# Antibody Fv variants against a PepSY domain-containing protein

Target sequence: MEELYKMIEDKIYASGYKGTISGEEIYDEICDEIEDKEEGSYIFMSKKEDDVIYEYKIDVMEEQFNLSYLDIKADGKTYHVDFDN

Starting Fv: VH: EVQLVQSGAEVKKPGASVKVSCKASGYTSTILYMHWVRQAPGQGLEWIGGINPISGTTKYRRKFQGRVTMTADTSTSTVYMELSSLRSEDTAVYYCTRRGVAYRGKLKDYWGQGTLVTVSS VL: DVQVTQSPSSLSASVGDRVTITCRSSQSALDSTGTNRLSWYLHKPGKAPQLLIYGASKRESGVPDRFSGSGSGTDFTLTISSLQPEDFATYYCLQNRNHIWTFGQGTKVEIK

Co-folded model of the target and the binder:
């Protein structure tokens, strides 16, 4: 699990975003959001401190999900983080 | 098909603790929350809490905060619920249940068989 | 801190009757993606609860189409269009937004 959280964080910081992030909180937030959802693609938004907004694209599948991208919107900029391989 | 198999019935005295296990079998992983629900005699269904077995994140009903601990062992696909400082009011059937995503119109809401915990002097 | 109230607490009905049970949540069940986190369960003594409806109106696979759910936000309804002998049970609504589960107090459906 720590490897997954670090991979998420490393990709976010590679986008140039400098704010505080937590791979664990991101993972938990996705799990919270996708419960009860049908299979398919969803975009959801999460407001953070200091008017920072995360926008997630999640593909929901049988017993799993794929994080496609995360957009971090902060200080009038958007940091796009692509997780598709 | 997934089955949730719980540990057997327990008889406890007031003040003791009980630890109930719930093992997922017939499926290799669970990436979403496992929940614990109980029903005391003559009462309705009562949620105790839930755990994300991957992250270890727990959420507990306020009434149980400080008395309940949920843990997971992903290597054995098993979650545990421990309830301490038992009272006679904690006599109930305890269920584990898995809630996930819907696939082809089926949410795959699985429930364990239930574990009777009796608290009596 | 969500309160979920079912009405009625019990009812008596005959086979073939239309039964309506309501569920009211003190906070909206609607999440940011437009899903109502509201489910209906059937529960009989000695058995685990059986899921009937999720997402307020989506029937779980294998559940007879005499069961239907409706509503959004804070007010929800379970309807059984023609009650069958196997439907005498206690029914619960569940609001599970944000992974905090709140059951209604239950509605016992008894034979008249």
């Amino acid at each position: 699990m720590e490897e997954l959280y670090k991979m998420i964080e490393d990709k976010i910081y590679a986008s140039g975003y400098k704010g505080t992030i937590s791979g664990e909180e991101i993972y938990d937030e996705i799990c919270d959001e996708i419960e009860d959802k049908e299979e398919g693609s969803y975009i959801f938004m999460s407001k953070k401190e200091d008017d920072v907004i995360y926008e997630y694209k999640i593909d929901v599948m049988e017993e799993q999900f794929n994080l496609s991208y995360l957009d971090i919107k902060a200080d009038g900029k958007t940091y796009h983080v692509d997780f598709d391989n | 098909e997934v089955q949730l198999v719980q540990s057997g019935a327990e008889v406890k005295k007031p003040g003791a603790s009980v630890k109930v296990s719930c093992k997922a079998s017939g499926y290799t992983s669970t990436i979403l929350y496992m929940h614990w629900v109980r029903q005391a005699p003559g009462q309705g269904l009562e949620w105790i809490g839930g755990i994300n077995p991957i992250s270890g994140t727990t959420k507990y009903r306020r009434k149980f905060q400080g008395r309940v601990t949920m843990t997971a062992d992903t290597s054995t696909s098993t979650v545990y619920m421990e309830l301490s400082s038992l009272r006679s009011e904690d006599t109930a059937v305890y269920y584990c249940t898995r809630r996930g995503v819907a696939y082809r119109g089926k949410l795959k809401d699985y429930w364990g068989q239930g574990t009777l915990v009796t608290v009596s002097s | 801190d969500v309160q979920v109230t079912q009405s009625p607490s019990s009812l008596s009905a005959s086979v073939g009757d239309r039964v309506t049970i309501t569920c009211r949540s003190s906070q909206s069940a609607l999440d940011s993606t437009g899903t109502n986190r509201l489910s209906w369960y059937l529960h009989k003594p000695g058995k685990a609860p059986q899921l009937l409806i999720y997402g307020a109106s989506k029937r779980e696979s294998g559940v007879p189409d005499r069961f239907s759910g409706s509503g959004s936000g804070t007010d929800f309804t379970l309807t059984i269009s023609s009650l069958q002998p196997e439907d005498f049970a206690t029914y619960y609504c569940l609001q599970n937004r944000n992974h905090i589960w709140t059951f209604g107090q239950g509605t016992k459906v008894e034979i008249k």

The site on this PepSY domain-containing protein is strongly acidic. A helix carrying D28, D32 and E33 leads into a loop from E35 to E39, where K37 is the only basic residue, and another loop adds E62 and E63. Y27, C31, I34, F44 and V60 offer nonpolar surface among the charges. The starting heavy chain spans the helix and both loops, while the light chain gathers around target K37.

All structures and binding outcomes here come from computational prediction, not measurement. Numbering is sequential along each chain and follows no antibody scheme. Binder residues are marked heavy-chain or light-chain, and unmarked residues belong to the target.

## 1. Heavy-chain L32N

Swapped into the starting Fv, heavy-chain L32N is predicted to leave binding about the same. The CDR-H1 leucine rests against target C31 and I34, whereas asparagine only grazes E63. Elsewhere, light-chain R37 trades hydrogen bonds to the target backbone for salt bridges with E35 and D36, which may offset the lost packing. The starting Fv remains the working design, the best so far and the base for the next mutant.

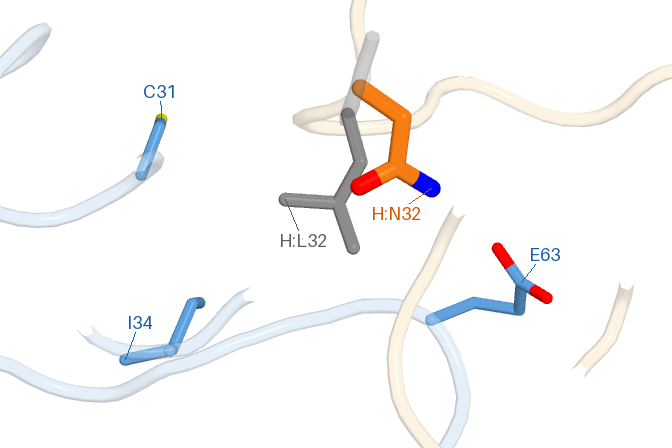
Heavy-chain L32N, with the old side chain in gray, the new one in orange and target C31, I34 and E63 in blue. In every panel, a dashed line is a polar contact in that particular model; the text counts only contacts that most of the models share.

## 2. Light-chain T33A

With light-chain T33A, the binder is expected to hold the target about as firmly as before. The CDR-L1 threonine hydrogen-bonds to target K37 and lies against K37 and F44. Alanine keeps only the F44 contact, while neighbouring light-chain S32 settles against M45. The threonine hydroxyl therefore seems dispensable in this setting. The change is not kept.

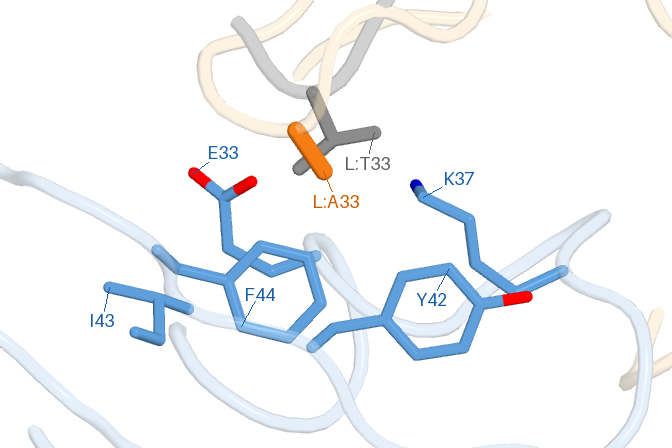
Light-chain T33A beside target K37, Y42 and F44.

## 3. Heavy-chain N52L with light-chain T35D and N96M

The mutant combining heavy-chain N52L with light-chain T35D and N96M is predicted to come out ahead of the working design. In CDR-H2, leucine packs against target Y27, D28 and C31, which asparagine hardly reaches. In CDR-L1, aspartate turns a packing contact with K37 into a salt bridge. In CDR-L3, methionine gives up a hydrogen bond to D36 and lies along E35 and D36.

Better coverage of the helix and a charge partner for the lysine are both plausible gains, though this mutant cannot separate them. All three changes enter the working design.

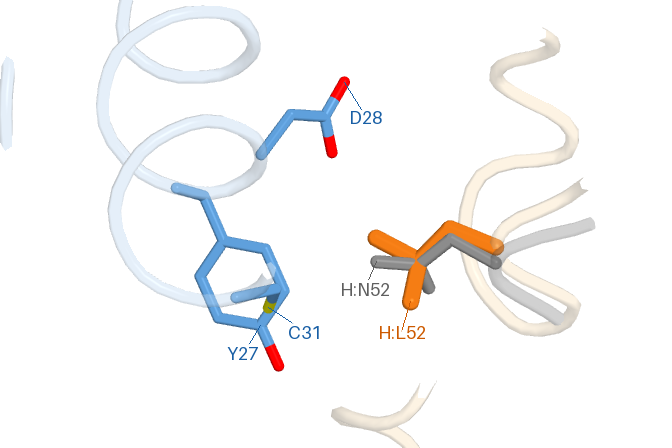
Heavy-chain N52L beside target Y27, D28 and C31.

## 4. Heavy-chain G100R and G105K with light-chain T33W

Once heavy-chain G100R and G105K and light-chain T33W are made, the modelled grip is far looser than that of the working design. The new CDR-H3 arginine keeps the backbone hydrogen bond with target D36 and adds a salt bridge to E63, but the lysine finds no steady partner. Tryptophan loses the threonine's hydrogen bond to K37 and spreads over K37, Y42, I43 and F44.

Heavy-chain Y103 also leaves E39, and heavy-chain L107 leaves D36. The contacts alone do not explain so large a drop, although replacing glycines may strain CDR-H3. None of the changes is kept.

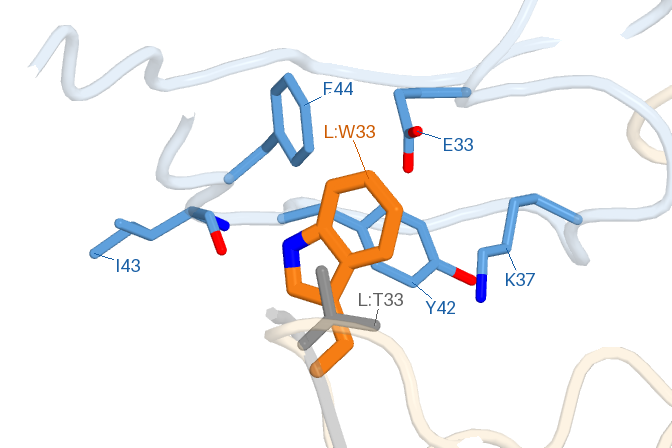
Light-chain T33W with target K37, Y42, I43 and F44.

## 5. Light-chain M96N

Carrying light-chain M96N, the binder forms a computed interaction stronger than that of the working design. The starting asparagine returns, and its hydrogen bond to target D36 replaces methionine's packing against E35 and D36. Heavy-chain Y33 regains its hydrogen bond to D32, and heavy-chain V101 its contact with I34.

An amide that donates a hydrogen bond probably suits these carboxylates better than a nonpolar chain does. The result also suggests that the gain in mutant 3 comes from one or both of its other changes. Asparagine is carried forward.

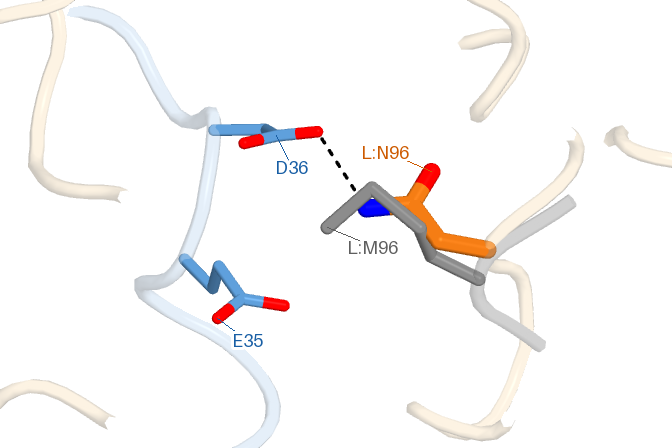
Light-chain M96N next to target E35 and D36.

## 6. Heavy-chain Y33N

Introduced into the working design, heavy-chain Y33N boosts predicted binding. The CDR-H1 tyrosine both hydrogen-bonds to target D32 and presses against it. Asparagine keeps only the hydrogen bond, and light-chain R37 gains packing against E33. A compact donor may fit beside the acidic helix more easily than an aromatic ring, though the contacts differ little. The change joins the working design.

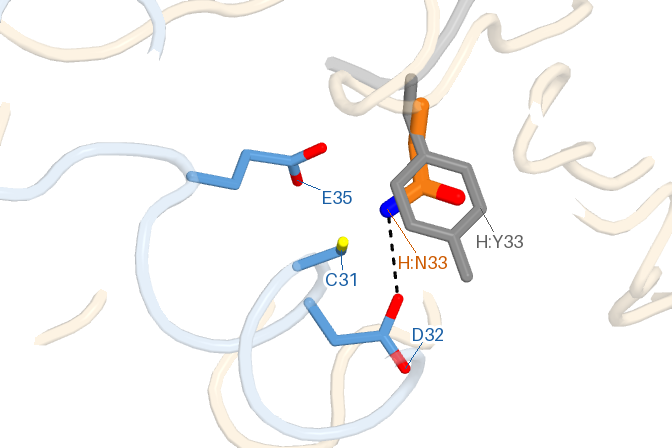
Heavy-chain Y33N with target C31, D32 and E35.

## 7. Heavy-chain H35N and V101E with light-chain Y54R

With heavy-chain H35N and V101E and light-chain Y54R, the binder is predicted to hold the target less firmly. The histidine hydrogen-bonds to target E35, which the shorter asparagine scarcely reaches. The CDR-H3 valine sits on I34 and V60, while glutamate makes no lasting contact. In the light-chain framework, arginine exchanges tyrosine's hydrogen bond to E38 for a salt bridge with D36.

Placing a carboxylate at a nonpolar patch surrounded by acids is a likely cost, but no single change is isolated. The working design stays as it is.

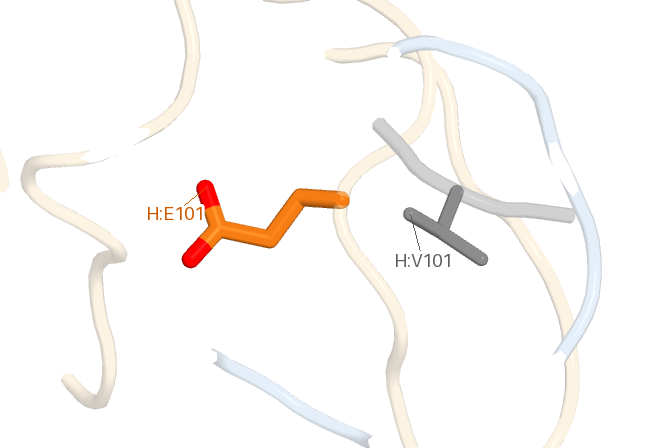
Heavy-chain V101E, with the old binder laid onto the new pose and no target residue near enough to draw.

## 8. Heavy-chain I54Y

Heavy-chain I54Y is expected to come out behind the working design. The CDR-H2 isoleucine touches target M1 and Y27, and tyrosine retains only M1. Nearby, heavy-chain I31 loses Y27 and heavy-chain L32 loses I34. The larger ring appears to unsettle packing along the helix, and isoleucine is retained.

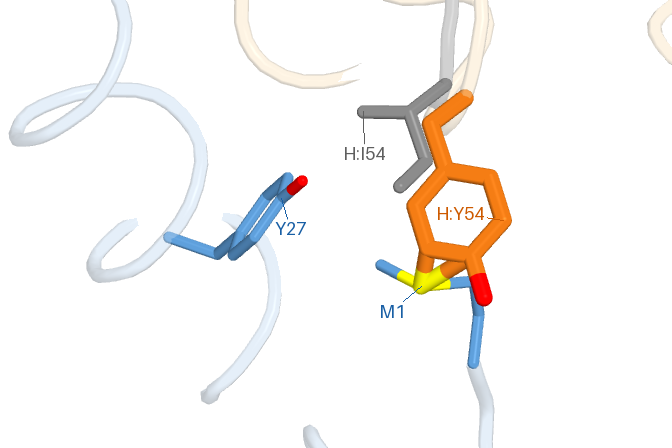
Heavy-chain I54Y beside target M1 and Y27.

## 9. Heavy-chain V101P

Once heavy-chain V101P is made, the binder is predicted to grip about as tightly as the working design. Proline preserves valine's contacts with target I34 and V60 and also reaches E63. Heavy-chain G100 loses its backbone hydrogen bond with D36, while heavy-chain N33 gains a hydrogen bond to E35. Read alongside mutant 7, this suggests that a small nonpolar side chain suits the position. Valine stays.

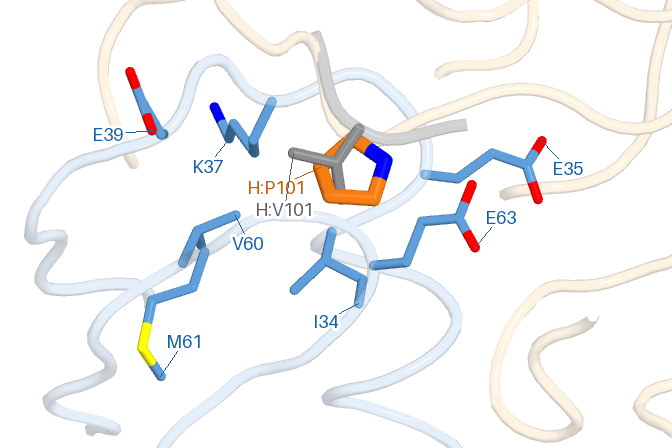
Heavy-chain V101P among target residues including I34, V60 and E63.

## 10. Heavy-chain I31V and L107K with light-chain T33Q

Carrying heavy-chain I31V and L107K and light-chain T33Q, the binder forms a far weaker modelled interaction than the working design does. The CDR-H1 isoleucine bridges target Y27 and C31 on the helix and E63, Q64 and F65 beyond it, while valine reaches only C31 and F65. In CDR-H3, lysine loses leucine's contact with D36 and finds no stable partner despite its favorable charge. Glutamine keeps the hydrogen bond to K37 and adds one to the I43 backbone, but no longer packs against K37 or F44.

Thinner packing at several places may add up to the large loss. All three changes are dropped.

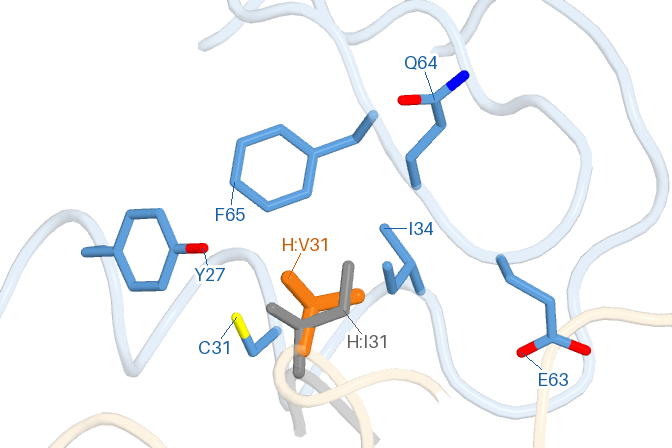
Heavy-chain I31V with target Y27, C31, E63, Q64 and F65.

## 11. Heavy-chain T28I, R98G and Y103R

Swapped in together, heavy-chain T28I, R98G and Y103R severely impair predicted binding. The threonine only brushes target E63, and isoleucine makes no steady contact. Glycine removes the arginine's salt bridge to E63. The tyrosine lies against E39 and E62, whereas the arginine replacing it merely skims E62.

Heavy-chain I31 also comes away from Y27 and C31. Losing the CDR-H3 contacts may loosen the neighbouring loop, though the cost cannot be divided among the changes. The working design is unchanged.

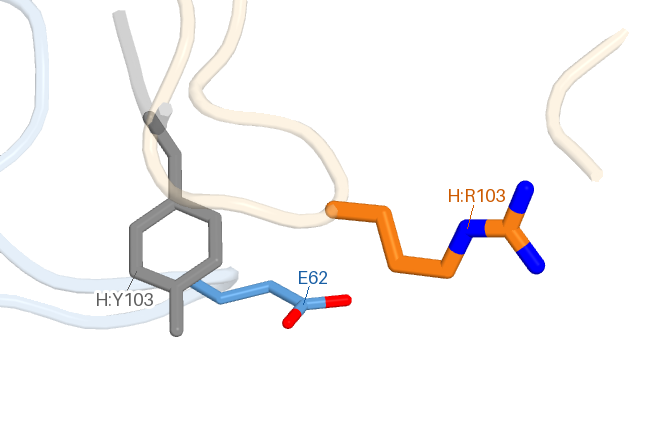
Heavy-chain Y103R near target E62, with the old binder laid onto the new pose.

## 12. Heavy-chain A102E

With heavy-chain A102E, the computed hold on the target is less firm. Alanine sits against target E38, and its backbone hydrogen-bonds to the backbones of K37 and E39. Glutamate loses all of this and only grazes E62, while heavy-chain Y103 slips off E39. A longer, negative side chain probably keeps CDR-H3 from lying close to the acidic loop. Alanine is kept.

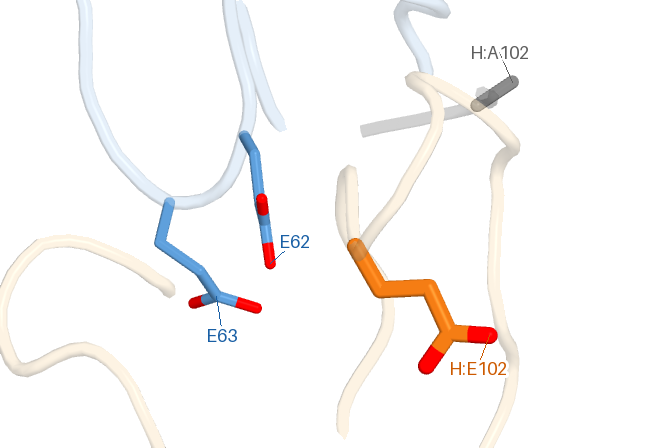
Heavy-chain A102E near target E62 and E63, with the old binder overlaid on the new pose.

## 13. Light-chain R37Y

Light-chain R37Y is predicted to fall behind the working design. The CDR-L1 arginine forms a salt bridge with target E33 and hydrogen-bonds to the backbones of E33 and E35, although it sits near the like charge of K37. Tyrosine removes that repulsion, hydrogen-bonds to K37 and touches D36, but gives up E33 and E35. A positive group among these acids seems worth the nearby lysine, and arginine stays.

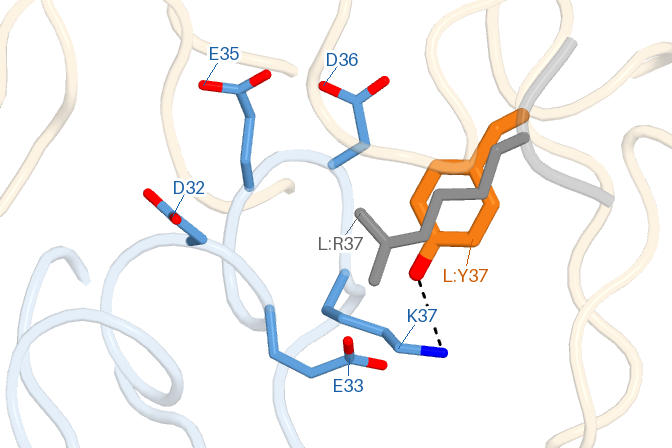
Light-chain R37Y with target E33, E35, D36 and K37.

## 14. Light-chain Y54F

Once light-chain Y54F is made, the expected grip is about as tight as that of the working design. Removing the hydroxyl ends the hydrogen bond to target E38 and leaves the ring in marginal contact with D36. That bond apparently adds little, perhaps because light-chain K58 still pairs with E38. The change is not carried forward.

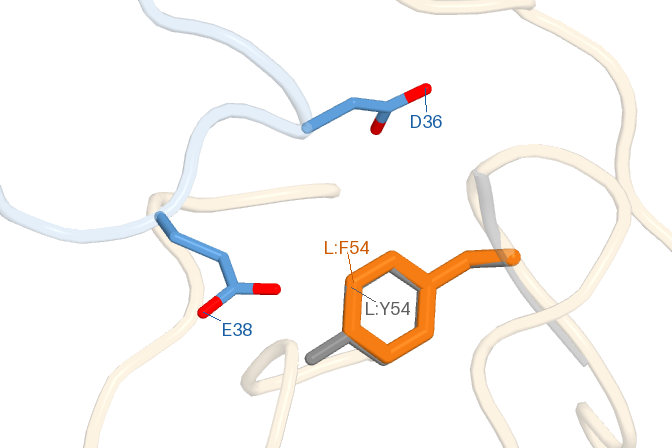
Light-chain Y54F beside target D36 and E38.

## 15. Heavy-chain I31L and L32I with light-chain S32T

Carrying heavy-chain I31L and L32I and light-chain S32T, the binder forms a predicted interaction that roughly matches that of the working design. The new leucine keeps target Y27, C31, Q64 and F65, losing only E63. The new isoleucine still meets I34 and E63. Threonine, like serine, lies against M45 and hydrogen-bonds to its backbone. These conservative changes seem to preserve the fit as a set, and the working design stays as it is.

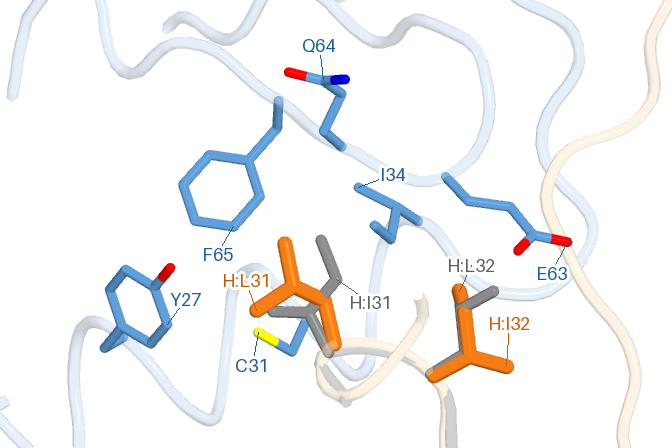
Heavy-chain I31L and L32I with target Y27, C31, I34, E63, Q64 and F65.

## The final design

The best design in the series is mutant 6, whose predicted binding is far better than that of the start and whose interface is modelled with confidence. It carries heavy-chain Y33N and N52L and light-chain T35D.

Final Fv: VH: EVQLVQSGAEVKKPGASVKVSCKASGYTSTILNMHWVRQAPGQGLEWIGGILPISGTTKYRRKFQGRVTMTADTSTSTVYMELSSLRSEDTAVYYCTRRGVAYRGKLKDYWGQGTLVTVSS VL: DVQVTQSPSSLSASVGDRVTITCRSSQSALDSTGDNRLSWYLHKPGKAPQLLIYGASKRESGVPDRFSGSGSGTDFTLTISSLQPEDFATYYCLQNRNHIWTFGQGTKVEIK

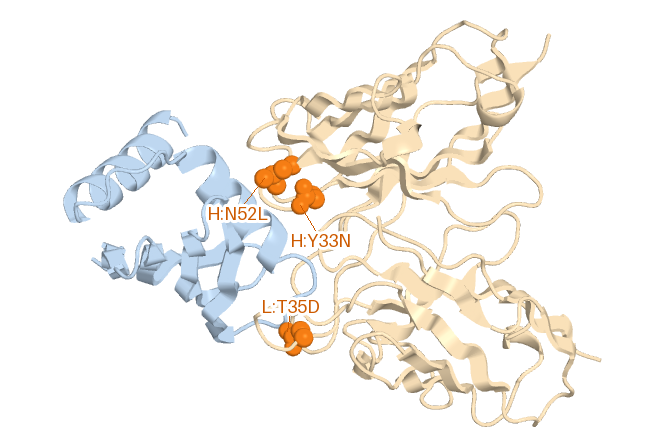
The whole final complex, with the target in pale blue, the binder in pale orange and side chains that differ from the start as orange spheres.

## What the target wants from a binder

The predictions favor aliphatic side chains on the target's nonpolar patches. These are isoleucine or leucine at heavy-chain 31 between Y27 and F65, isoleucine at heavy-chain 54 against M1 and Y27, and valine or proline at heavy-chain 101 over I34 and V60. Heavy-chain L52 on the helix and light-chain D35 opposite K37 are favored as a pair, with their separate shares unknown.

At the acidic residues, the predictions favor compact donors and well-placed positive charges: heavy-chain N33 at D32, light-chain N96 at D36 and light-chain R37 at E33. Small heavy-chain A102 appears to let CDR-H3 pair with the target backbone. Heavy-chain H35, R98, Y103 and L107 and the CDR-H3 glycines look worth keeping, though that evidence comes only from combined changes. Heavy-chain L32 and the hydroxyls of light-chain T33 and Y54 seem less critical.

The predictions argue against glutamate at heavy-chain 102 and probably at heavy-chain 101, tyrosine at heavy-chain 54 or light-chain 37, and methionine at light-chain 96. Positive charge alone is not enough on this acidic surface, since every mutant that introduces arginine or lysine alongside other changes is predicted to bind less well.